# A nanobody against a Halogranum EthD domain

The target is an EthD domain-containing protein from Halogranum, and the sequence shown may be just one domain of it. The binding site combines a largely hydrophobic helical patch, the neighboring strands and a loop carrying an aspartate.

Target sequence: MIKLVITLTRKEGTSFEEFKEYYLDEHVPIAEDITNLRKYTVAFALSPDRAEYDAVAELYFDSPGDLREGMESEAANAALEDIPNFAEPDAGFNMATEELVQVDRT

Starting nanobody: EVQLVESGGGLVQTGGSLRLSCTASGSLSLYQILGWYRQVPGTQYELVAGISASGRTNYEDSVKGRFTISRDNAKNTLYLQMNSLKPEDTGMYYCAGKLIYDDGLSWGQGTQVTVSS

Predicted structure:
Amino acid sequence: MIKLVITLTRKEGTSFEEFKEYYLDEHVPIAEDITNLRKYTVAFALSPDRAEYDAVAELYFDSPGDLREGMESEAANAALEDIPNFAEPDAGFNMATEELVQVDRT
Amino acid sequence: EVQLVESGGGLVQTGGSLRLSCTASGSLSLYQILGWYRQVPGTQYELVAGISASGRTNYEDSVKGRFTISRDNAKNTLYLQMNSLKPEDTGMYYCAGKLIYDDGLSWGQGTQVTVSS
Repeated sequence: MIKLVITLTRKEGTSFEEFKEYYLDEHVPIAEDITNLRKYTVAFALSPDRAEYDAVAELYFDSPGDLREGMESEAANAALEDIPNFAEPDAGFNMATEELVQVDRT
Repeated sequence: EVQLVESGGGLVQTGGSLRLSCTASGSLSLYQILGWYRQVPGTQYELVAGISASGRTNYEDSVKGRFTISRDNAKNTLYLQMNSLKPEDTGMYYCAGKLIYDDGLSWGQGTQVTVSS
């Protein structure tokens, strides 16, 4: 599958708990409506005071074309415009990847 | 596909002003960074001014204090205000940006700026 990886760092002056709560309660409901989205996960740092980033979002699509279409949708626009409400917009990186599962024992 | 379209180029006398516009067919929030580049024919592209998602700006030394980059997210438009223009500012000006879902720069088609003596 094709996966967009996004790193996030909490907005200056907010706690990790405030960041996590907003992300899950306010942001995810906006982002889950992104066109063509097949799977969506948000992973939070286990040691936020030592980690380089507070969270990693992973958005899954069937193809590079589906990713492009999804990220150009109204839901994606709303999600991107919401980012500055809880995260630093200049922090981190984004990367489009092809995920090849090596092991799955779930 | 999100496209970038420049406008506002033209002929202006030394000391004059121009405002360039770059309209995206989608949200400017799709870009990690946006900028204006220029090229004199037969040369490499050079960054004139850049703006980050948080609004931090950077400028080439020769344009500092004369040029101002700005963005209007509601209009999906990037601007370059060019004051105190010099003949050396003559060139083709391009809007370009790095989309969050692409590894390379996305470029507009360019707008010509010509500064006469």

Nothing here is measured in the laboratory: all structures and binding effects are computed predictions. Residues are numbered sequentially along each chain, without an antibody numbering scheme. Each candidate adds mutations to the best nanobody so far, called the reference, and is compared with it.

## CDR1 and the helical patch

The first candidate changes serine 29 to leucine and isoleucine 33 to glycine. Ser29 rests on target Leu80, while Ile33 has no lasting target contact. The pair is predicted to be deleterious. Leu29 reaches target Leu80 and Asn94, and Gly33 stays out of contact. Glycine might loosen CDR1, but this comparison cannot separate the mutations.

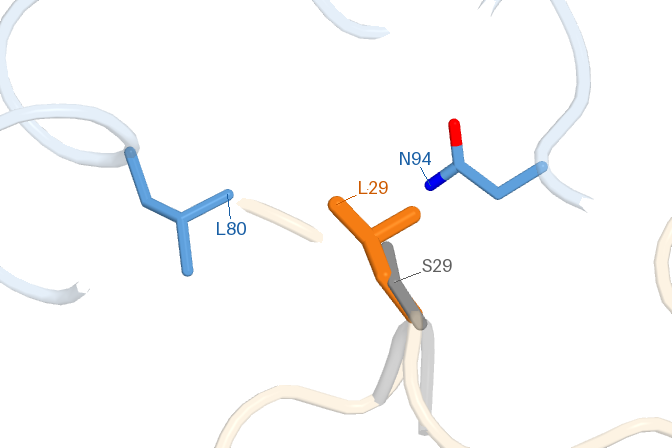
Serine 29 to leucine near target Leu80 and Asn94, with the old binder overlaid on the new pose; old side chains are gray, new ones orange and target residues blue. Each close-up shows one of several predicted models, with close polar atoms joined by dashes; only those that persist from model to model count as bonds in the text.

Next come serine 27 to valine and leucine 30 to aspartate. Ser27 hydrogen-bonds to target Asn77, and Leu30 lies against target Met71. Predicted affinity is far lower, and the model finds no reliable binding position. Valine cannot make serine's side-chain bond, and aspartate brings charge to a nonpolar surface, so either could be responsible.

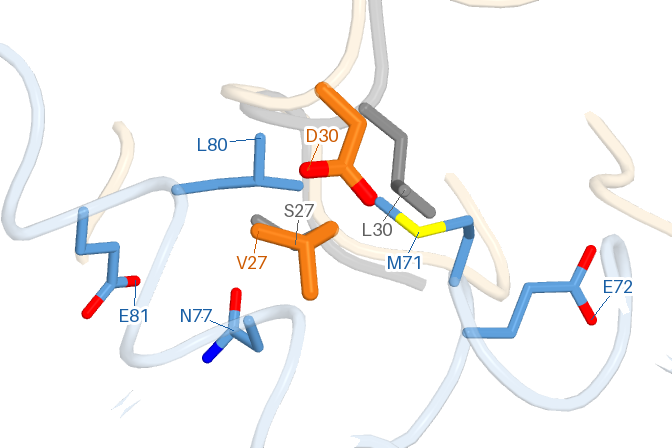
Serine 27 to valine and leucine 30 to aspartate, overlaid on the reference pose near target Met71, Asn77 and Leu80.

Another candidate takes leucine 30 to glycine, at the contact with target Met71, and arginine 56 to methionine, at a CDR2 salt bridge to target Asp90. It comes out behind in the prediction. Gly30 only grazes target Leu80, Met56 only grazes Asp90, and binder Ser27 loses its hydrogen bond. Lost hydrophobic bulk and lost charge are both plausible costs.

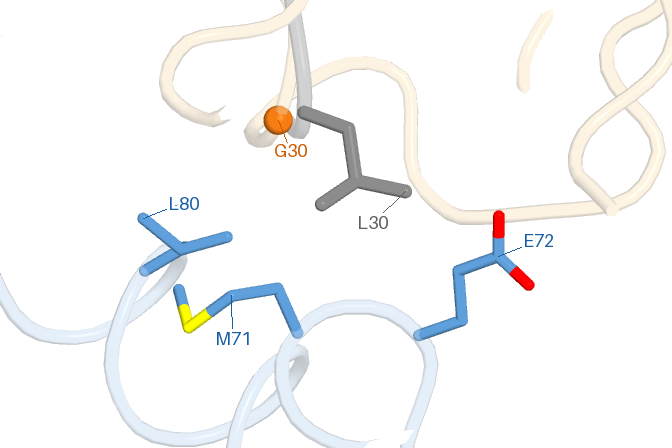
Leucine 30 to glycine beside target Met71, Glu72 and Leu80.

## Contacts made by CDR2 and CDR3

Serine 54 to threonine is paired with tyrosine 101 to isoleucine. Ser54 bonds to target Asp90 through both backbone and side chain. Tyr101, in CDR3, lies across target Leu67, Arg68 and Met71 and hydrogen-bonds to Glu72. By the model, this candidate is much less likely to bind, and its placement is uncertain. Isoleucine lacks tyrosine's broad ring and hydroxyl, though threonine's extra methyl may also interfere.

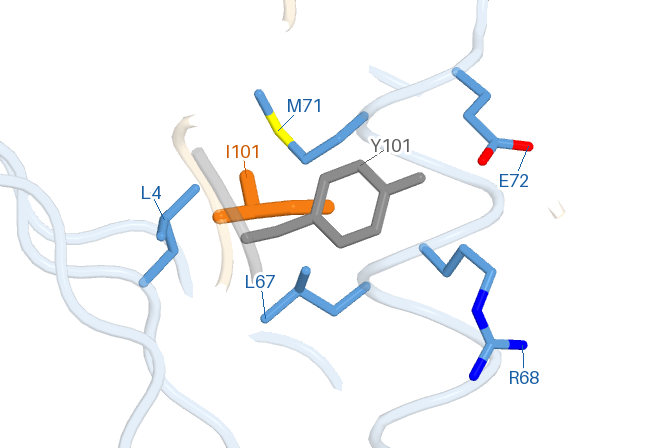
Tyrosine 101 to isoleucine, overlaid on the reference pose near target Leu67, Arg68, Met71 and Glu72.

Serine 29 to isoleucine and serine 54 to aspartate alter the contacts with target Leu80 and Asp90, respectively. The prediction puts this candidate far behind, with no dependable model of the complex. Repulsion between the two aspartates is a likely reason, although Ile29 may contribute.

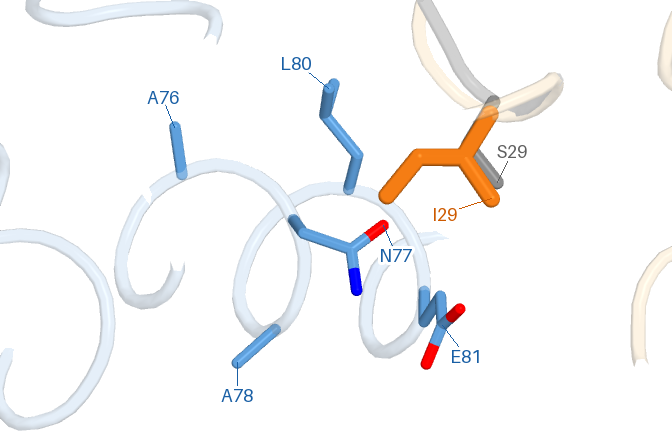
Serine 29 to isoleucine, overlaid on the reference pose near target Asn77, Leu80 and Glu81.

Serine 27 to isoleucine, at the bond to target Asn77, accompanies tyrosine 101 to leucine, at the patch around target Met71 and Glu72. Together they are predicted to be strongly deleterious, and no trustworthy arrangement emerges. Both remove a hydroxyl, suggesting that hydrophobicity alone cannot replace the original interactions.

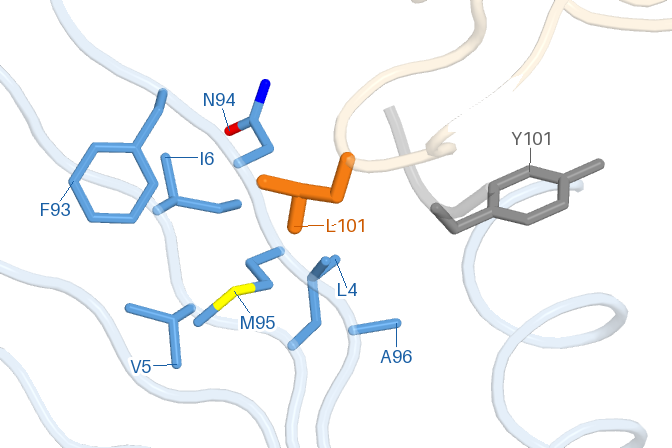
Tyrosine 101 to leucine, overlaid on the reference pose, with target Leu4, Ile6, Asn94 and Ala96 drawn.

## Around target Leu80

Leucine 30 to isoleucine is combined with isoleucine 100 to phenylalanine. Leu30 touches target Met71, and Ile100 touches target Leu80 and Asn94. The predicted effect is neutral. Phe100 keeps those contacts and adds target Ile6, while binder Tyr101 gains target Leu4. However, Ile30 meets the helical patch only lightly, and binder Ser27 loses its bond. Gains and losses may cancel.

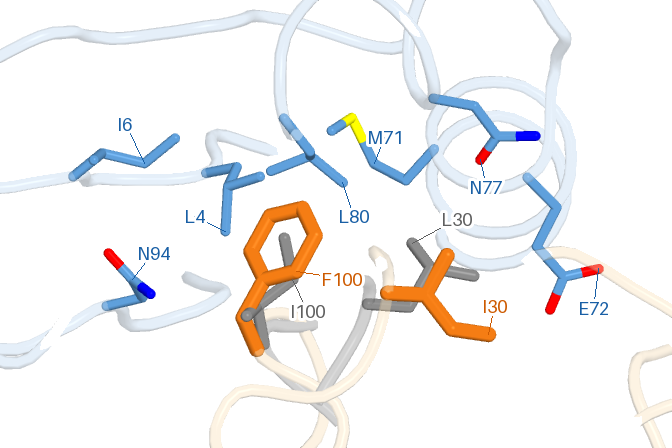
Leucine 30 to isoleucine and isoleucine 100 to phenylalanine among target Ile6, Met71, Leu80 and Asn94.

At the same two contacts, the next candidate carries leucine 30 to asparagine and isoleucine 100 to phenylalanine. Predicted affinity is lower than the reference's. Asn30 hydrogen-bonds to target Asn77, and Phe100 adds target Ile6, Met71 and a backbone bond to Asn94, but binder Ser27 and Ser29 lose their contacts. Only position 30 differs from the previous candidate, which suggests that a nonpolar residue suits it better.

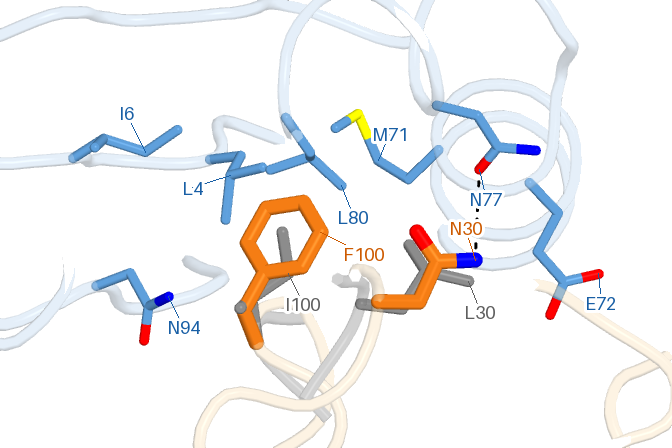
Leucine 30 to asparagine and isoleucine 100 to phenylalanine among target Ile6, Met71, Asn77 and Asn94.

Serine 29 to leucine now appears alone, again at the contact with target Leu80. It is predicted to be beneficial and becomes the reference. Leu29 lies against target Leu80 and Glu81, probably burying more nonpolar surface than serine. Binder Glu1 also gains contact with target Arg68, and binder Gln32 bonds to target Asn94. This points to Gly33 as the liability in the first candidate.

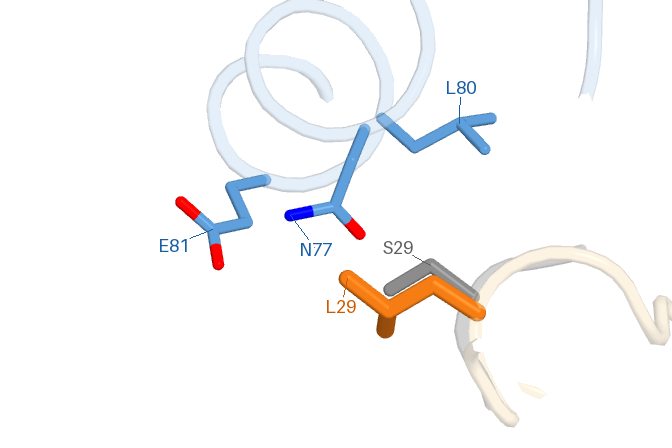
Serine 29 to leucine beside target Asn77, Leu80 and Glu81.

Leucine 30 to tyrosine changes a residue that now touches target Met71, Glu72 and Leu80. The candidate falls far behind in the prediction. Tyr30 retains those neighbors and bonds to the Met71 backbone. Other contacts appear too, but binder Ser27 loses its bond to target Asn77. The contacts do not explain so large a drop, though the ring may be too bulky.

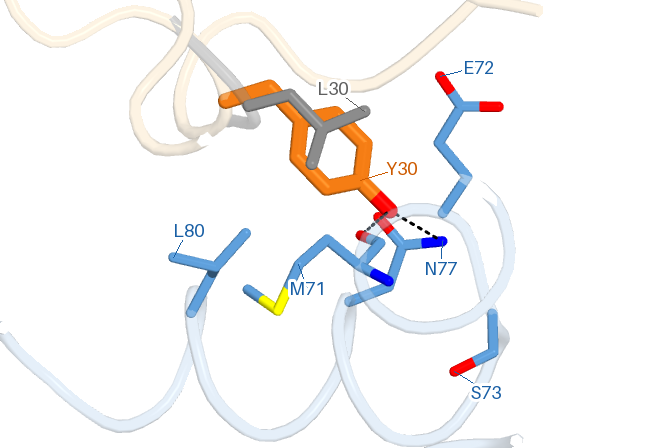
Leucine 30 to tyrosine among target Met71, Glu72, Asn77 and Leu80.

Leucine 29 to proline replaces the side chain resting on target Leu80 and Glu81. The model finds this candidate less likely to bind. Pro29 merely brushes both residues, probably because its ring has less reach, and it may also constrain the loop.

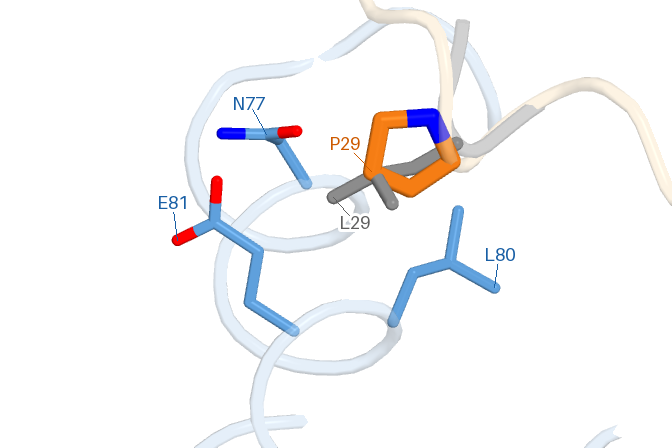
Leucine 29 to proline beside target Asn77, Leu80 and Glu81.

Leucine 30 to isoleucine returns with arginine 56 to leucine. Leu30 contacts target Met71, Glu72 and Leu80, while Arg56 only skims target Asp90 in this reference. Predicted affinity is about unchanged. Both new residues touch those partners lightly, and binder Gln32 loses its bond to target Asn94. Isoleucine seems an acceptable stand-in at 30, and the charge at 56 appears dispensable here.

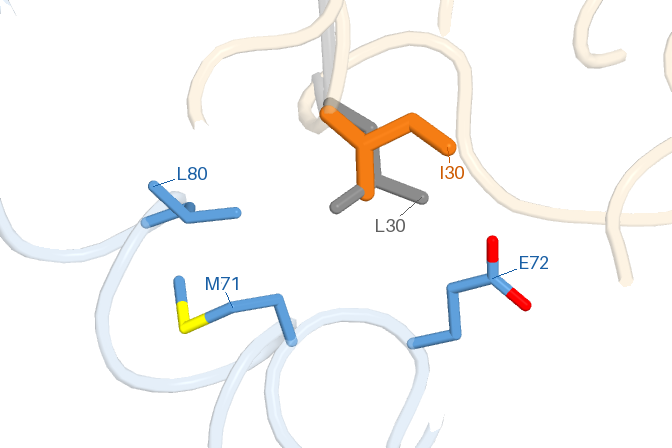
Leucine 30 to isoleucine beside target Met71, Glu72 and Leu80.

## The Asp90 loop and the surrounding interface

Serine 52 to alanine and serine 54 to threonine change two residues that hydrogen-bond to target Asp90. The combination is predicted to be strongly deleterious. Ala52 loses contact, and Thr54 rests on target Pro89 and Asp90 without the bonds. The nanobody shifts, and its Val2, Ser27 and Leu30 lose interactions with the helical patch. The two serines probably help position the whole binder.

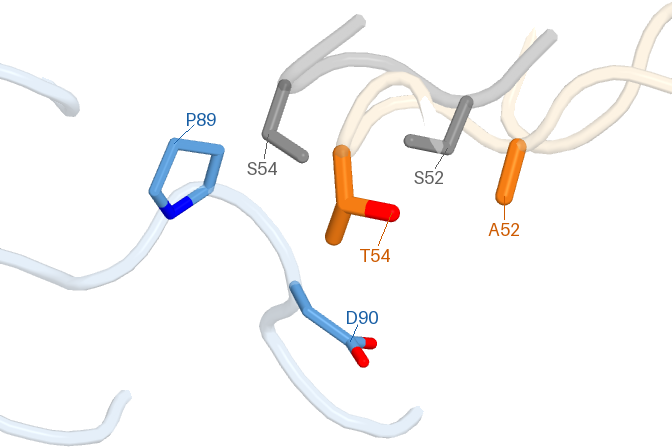
Serine 52 to alanine and serine 54 to threonine beside target Pro89 and Asp90.

Leucine 30 to aspartate comes next with glutamine 32 to threonine. Leu30 sits against target Met71, Glu72 and Leu80, and Gln32 bonds to target Asn94. The result is far lower predicted affinity, with the nanobody's position unresolved. Both Asp30 candidates behave this way, consistent with a penalty for negative charge near Met71 and Glu72, although neither isolates it.

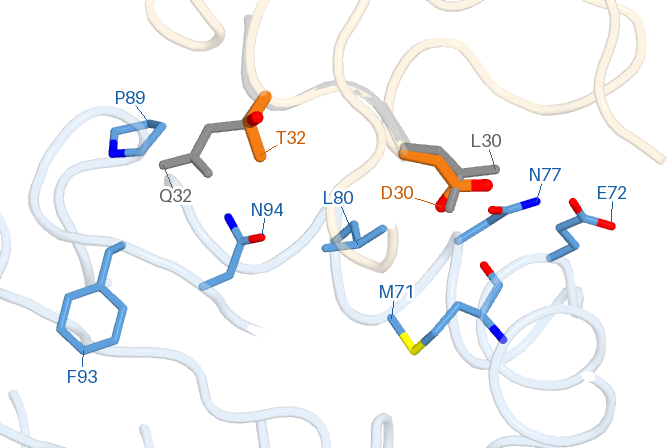
Leucine 30 to aspartate and glutamine 32 to threonine, with target Met71, Glu72, Leu80 and Asn94.

Alanine 53 to tryptophan is joined by tyrosine 101 to glutamate. Ala53 bonds through its backbone to target Asp90, while Tyr101 covers target Leu67, Arg68, Met71 and Glu72 and bonds to the last. This candidate is much less likely to bind, by the model, which cannot place it reliably. Glutamate gives up the ring and may repel Glu72, while tryptophan could crowd the loop.

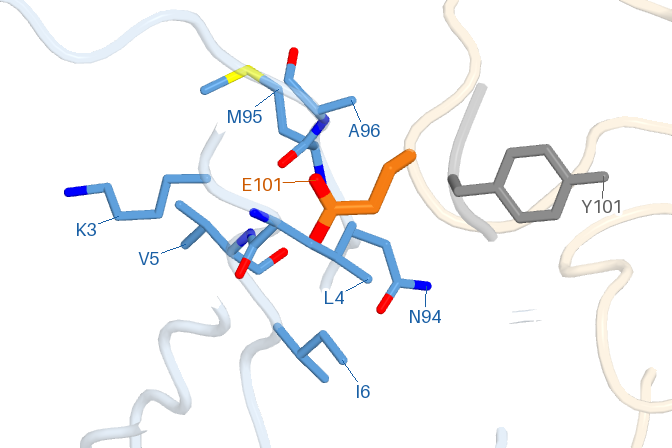
Tyrosine 101 to glutamate, overlaid on the reference pose, with target Lys3, Leu4, Ile6 and Asn94 drawn.

Isoleucine 33 to tyrosine and aspartate 102 to leucine involve two residues with no persistent target contact. The candidate comes out ahead in the prediction, and both mutations enter the reference. Neither new residue makes a lasting contact either, but binder Gln32 gains a bond to the backbone of target Gly92. The effect may be indirect, through loop shape or less negative charge near an acidic target.

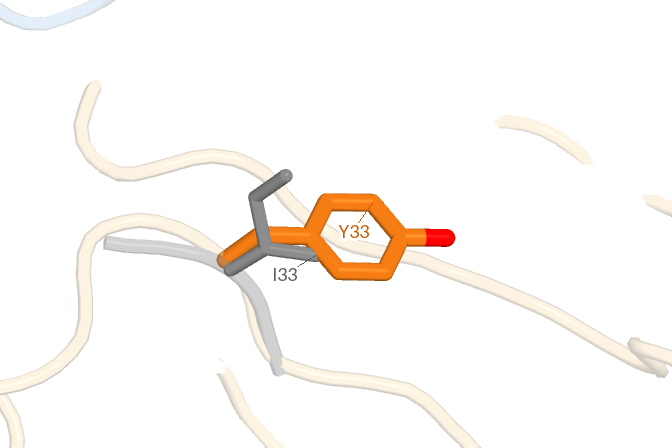
Isoleucine 33 to tyrosine, with no target residue close enough to be drawn.

Arginine 56 to lysine alters a residue that, in this reference, again forms a salt bridge with target Asp90. The mutation is predicted to be neutral, so it is not kept. Lys56 makes only glancing contact with Asp90, suggesting that the bridge contributes little.

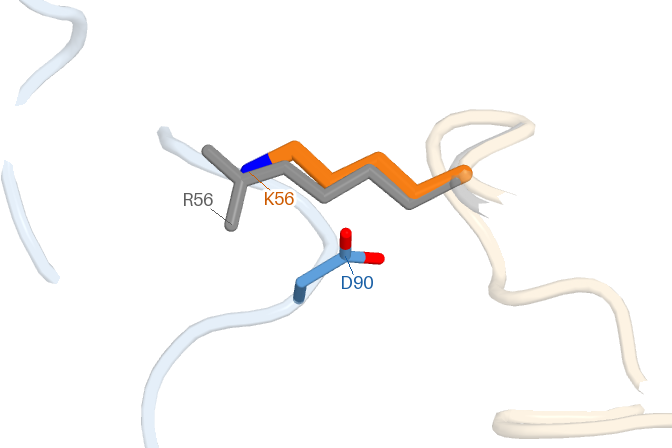
Arginine 56 to lysine beside target Asp90.

Tyrosine 31 to phenylalanine is paired with alanine 53 to lysine. Tyr31 has no regular target partner, while Ala53 touches target Pro89 and bonds through its backbone to Asp90. The candidate comes out level in the prediction. Phe31 stays out of contact and Lys53 keeps both interactions, although binder Gln32 loses its bond to target Gly92 and binder Ile100 loses a contact with target Met71. Position 53 may accept a longer side chain because its bond uses the backbone.

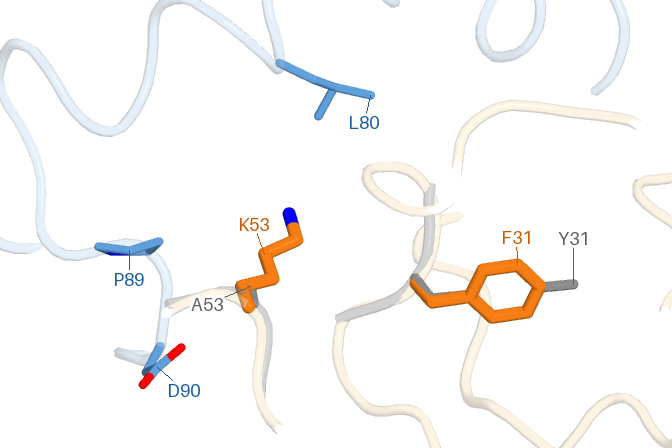
Tyrosine 31 to phenylalanine and alanine 53 to lysine, with target Leu80, Pro89 and Asp90.

Glutamine 32 to lysine comes with alanine 53 to leucine. Gln32 bonds to target Asn94 and the Gly92 backbone, and Ala53 meets target Pro89 and Asp90. Predicted affinity is higher, making this the new reference. Lys32 bonds instead to the backbones of target Pro89 and Ala91, and Leu53 preserves alanine's interactions, while binder Ile100 loses contact with target Met71. Lysine's amino group suits backbone carbonyls, and leucine may cover Pro89 better, but their contributions cannot be separated.

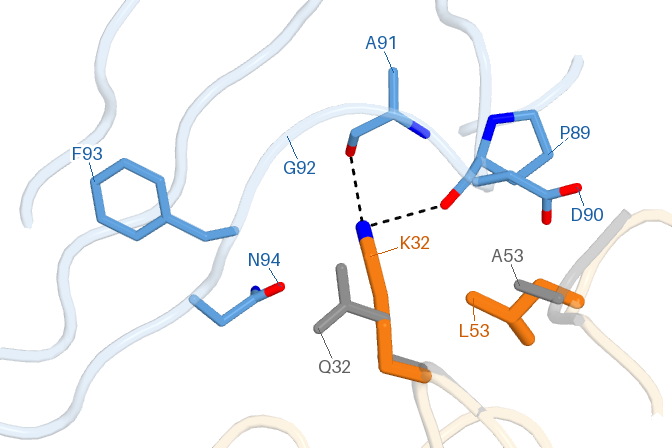
Glutamine 32 to lysine and alanine 53 to leucine along target Pro89, Asp90, Ala91 and Gly92.

## The interface as a whole

That last candidate is the best overall, carrying Leu29, Lys32, Tyr33, Leu53 and Leu102. It is far ahead of the starting nanobody in the prediction, and its interface is modelled with confidence.

Final nanobody: EVQLVESGGGLVQTGGSLRLSCTASGSLLLYKYLGWYRQVPGTQYELVAGISLSGRTNYEDSVKGRFTISRDNAKNTLYLQMNSLKPEDTGMYYCAGKLIYLDGLSWGQGTQVTVSS

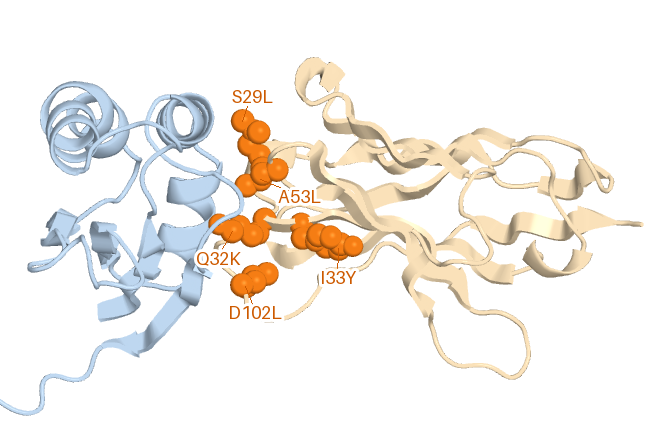
The final complex, with the target pale blue, the binder pale orange and side chains that differ from the start as orange spheres.

At the helical patch, the predictions favor leucine at binder position 29 against target Leu80 and Glu81, and a medium-sized aliphatic residue at 30 against target Met71. They favor retaining binder Ser27 for target Asn77 and binder Tyr101 for target Leu67, Arg68, Met71 and Glu72, although neither was changed alone. Binder Ile100 covers target Leu80 and Asn94, and the backbone of binder Val2 bonds to target Glu72.

At the target's Asp90 loop, the predictions favor small hydrogen-bond donors, binder Ser52 and Ser54, supported by the pairing of Lys32 and Leu53. Binder position 56 is more permissive. Away from direct contact, Tyr33 and Leu102 are favored together.

In the binder, the predictions argue against proline at 29, tyrosine or asparagine at 30, and glycine at 33. With less certainty, since these were tested only in combination, they also disfavor glycine at 30, threonine at 54, and acidic side chains at 30, 54 or 101, where the target already presents Glu72 or Asp90.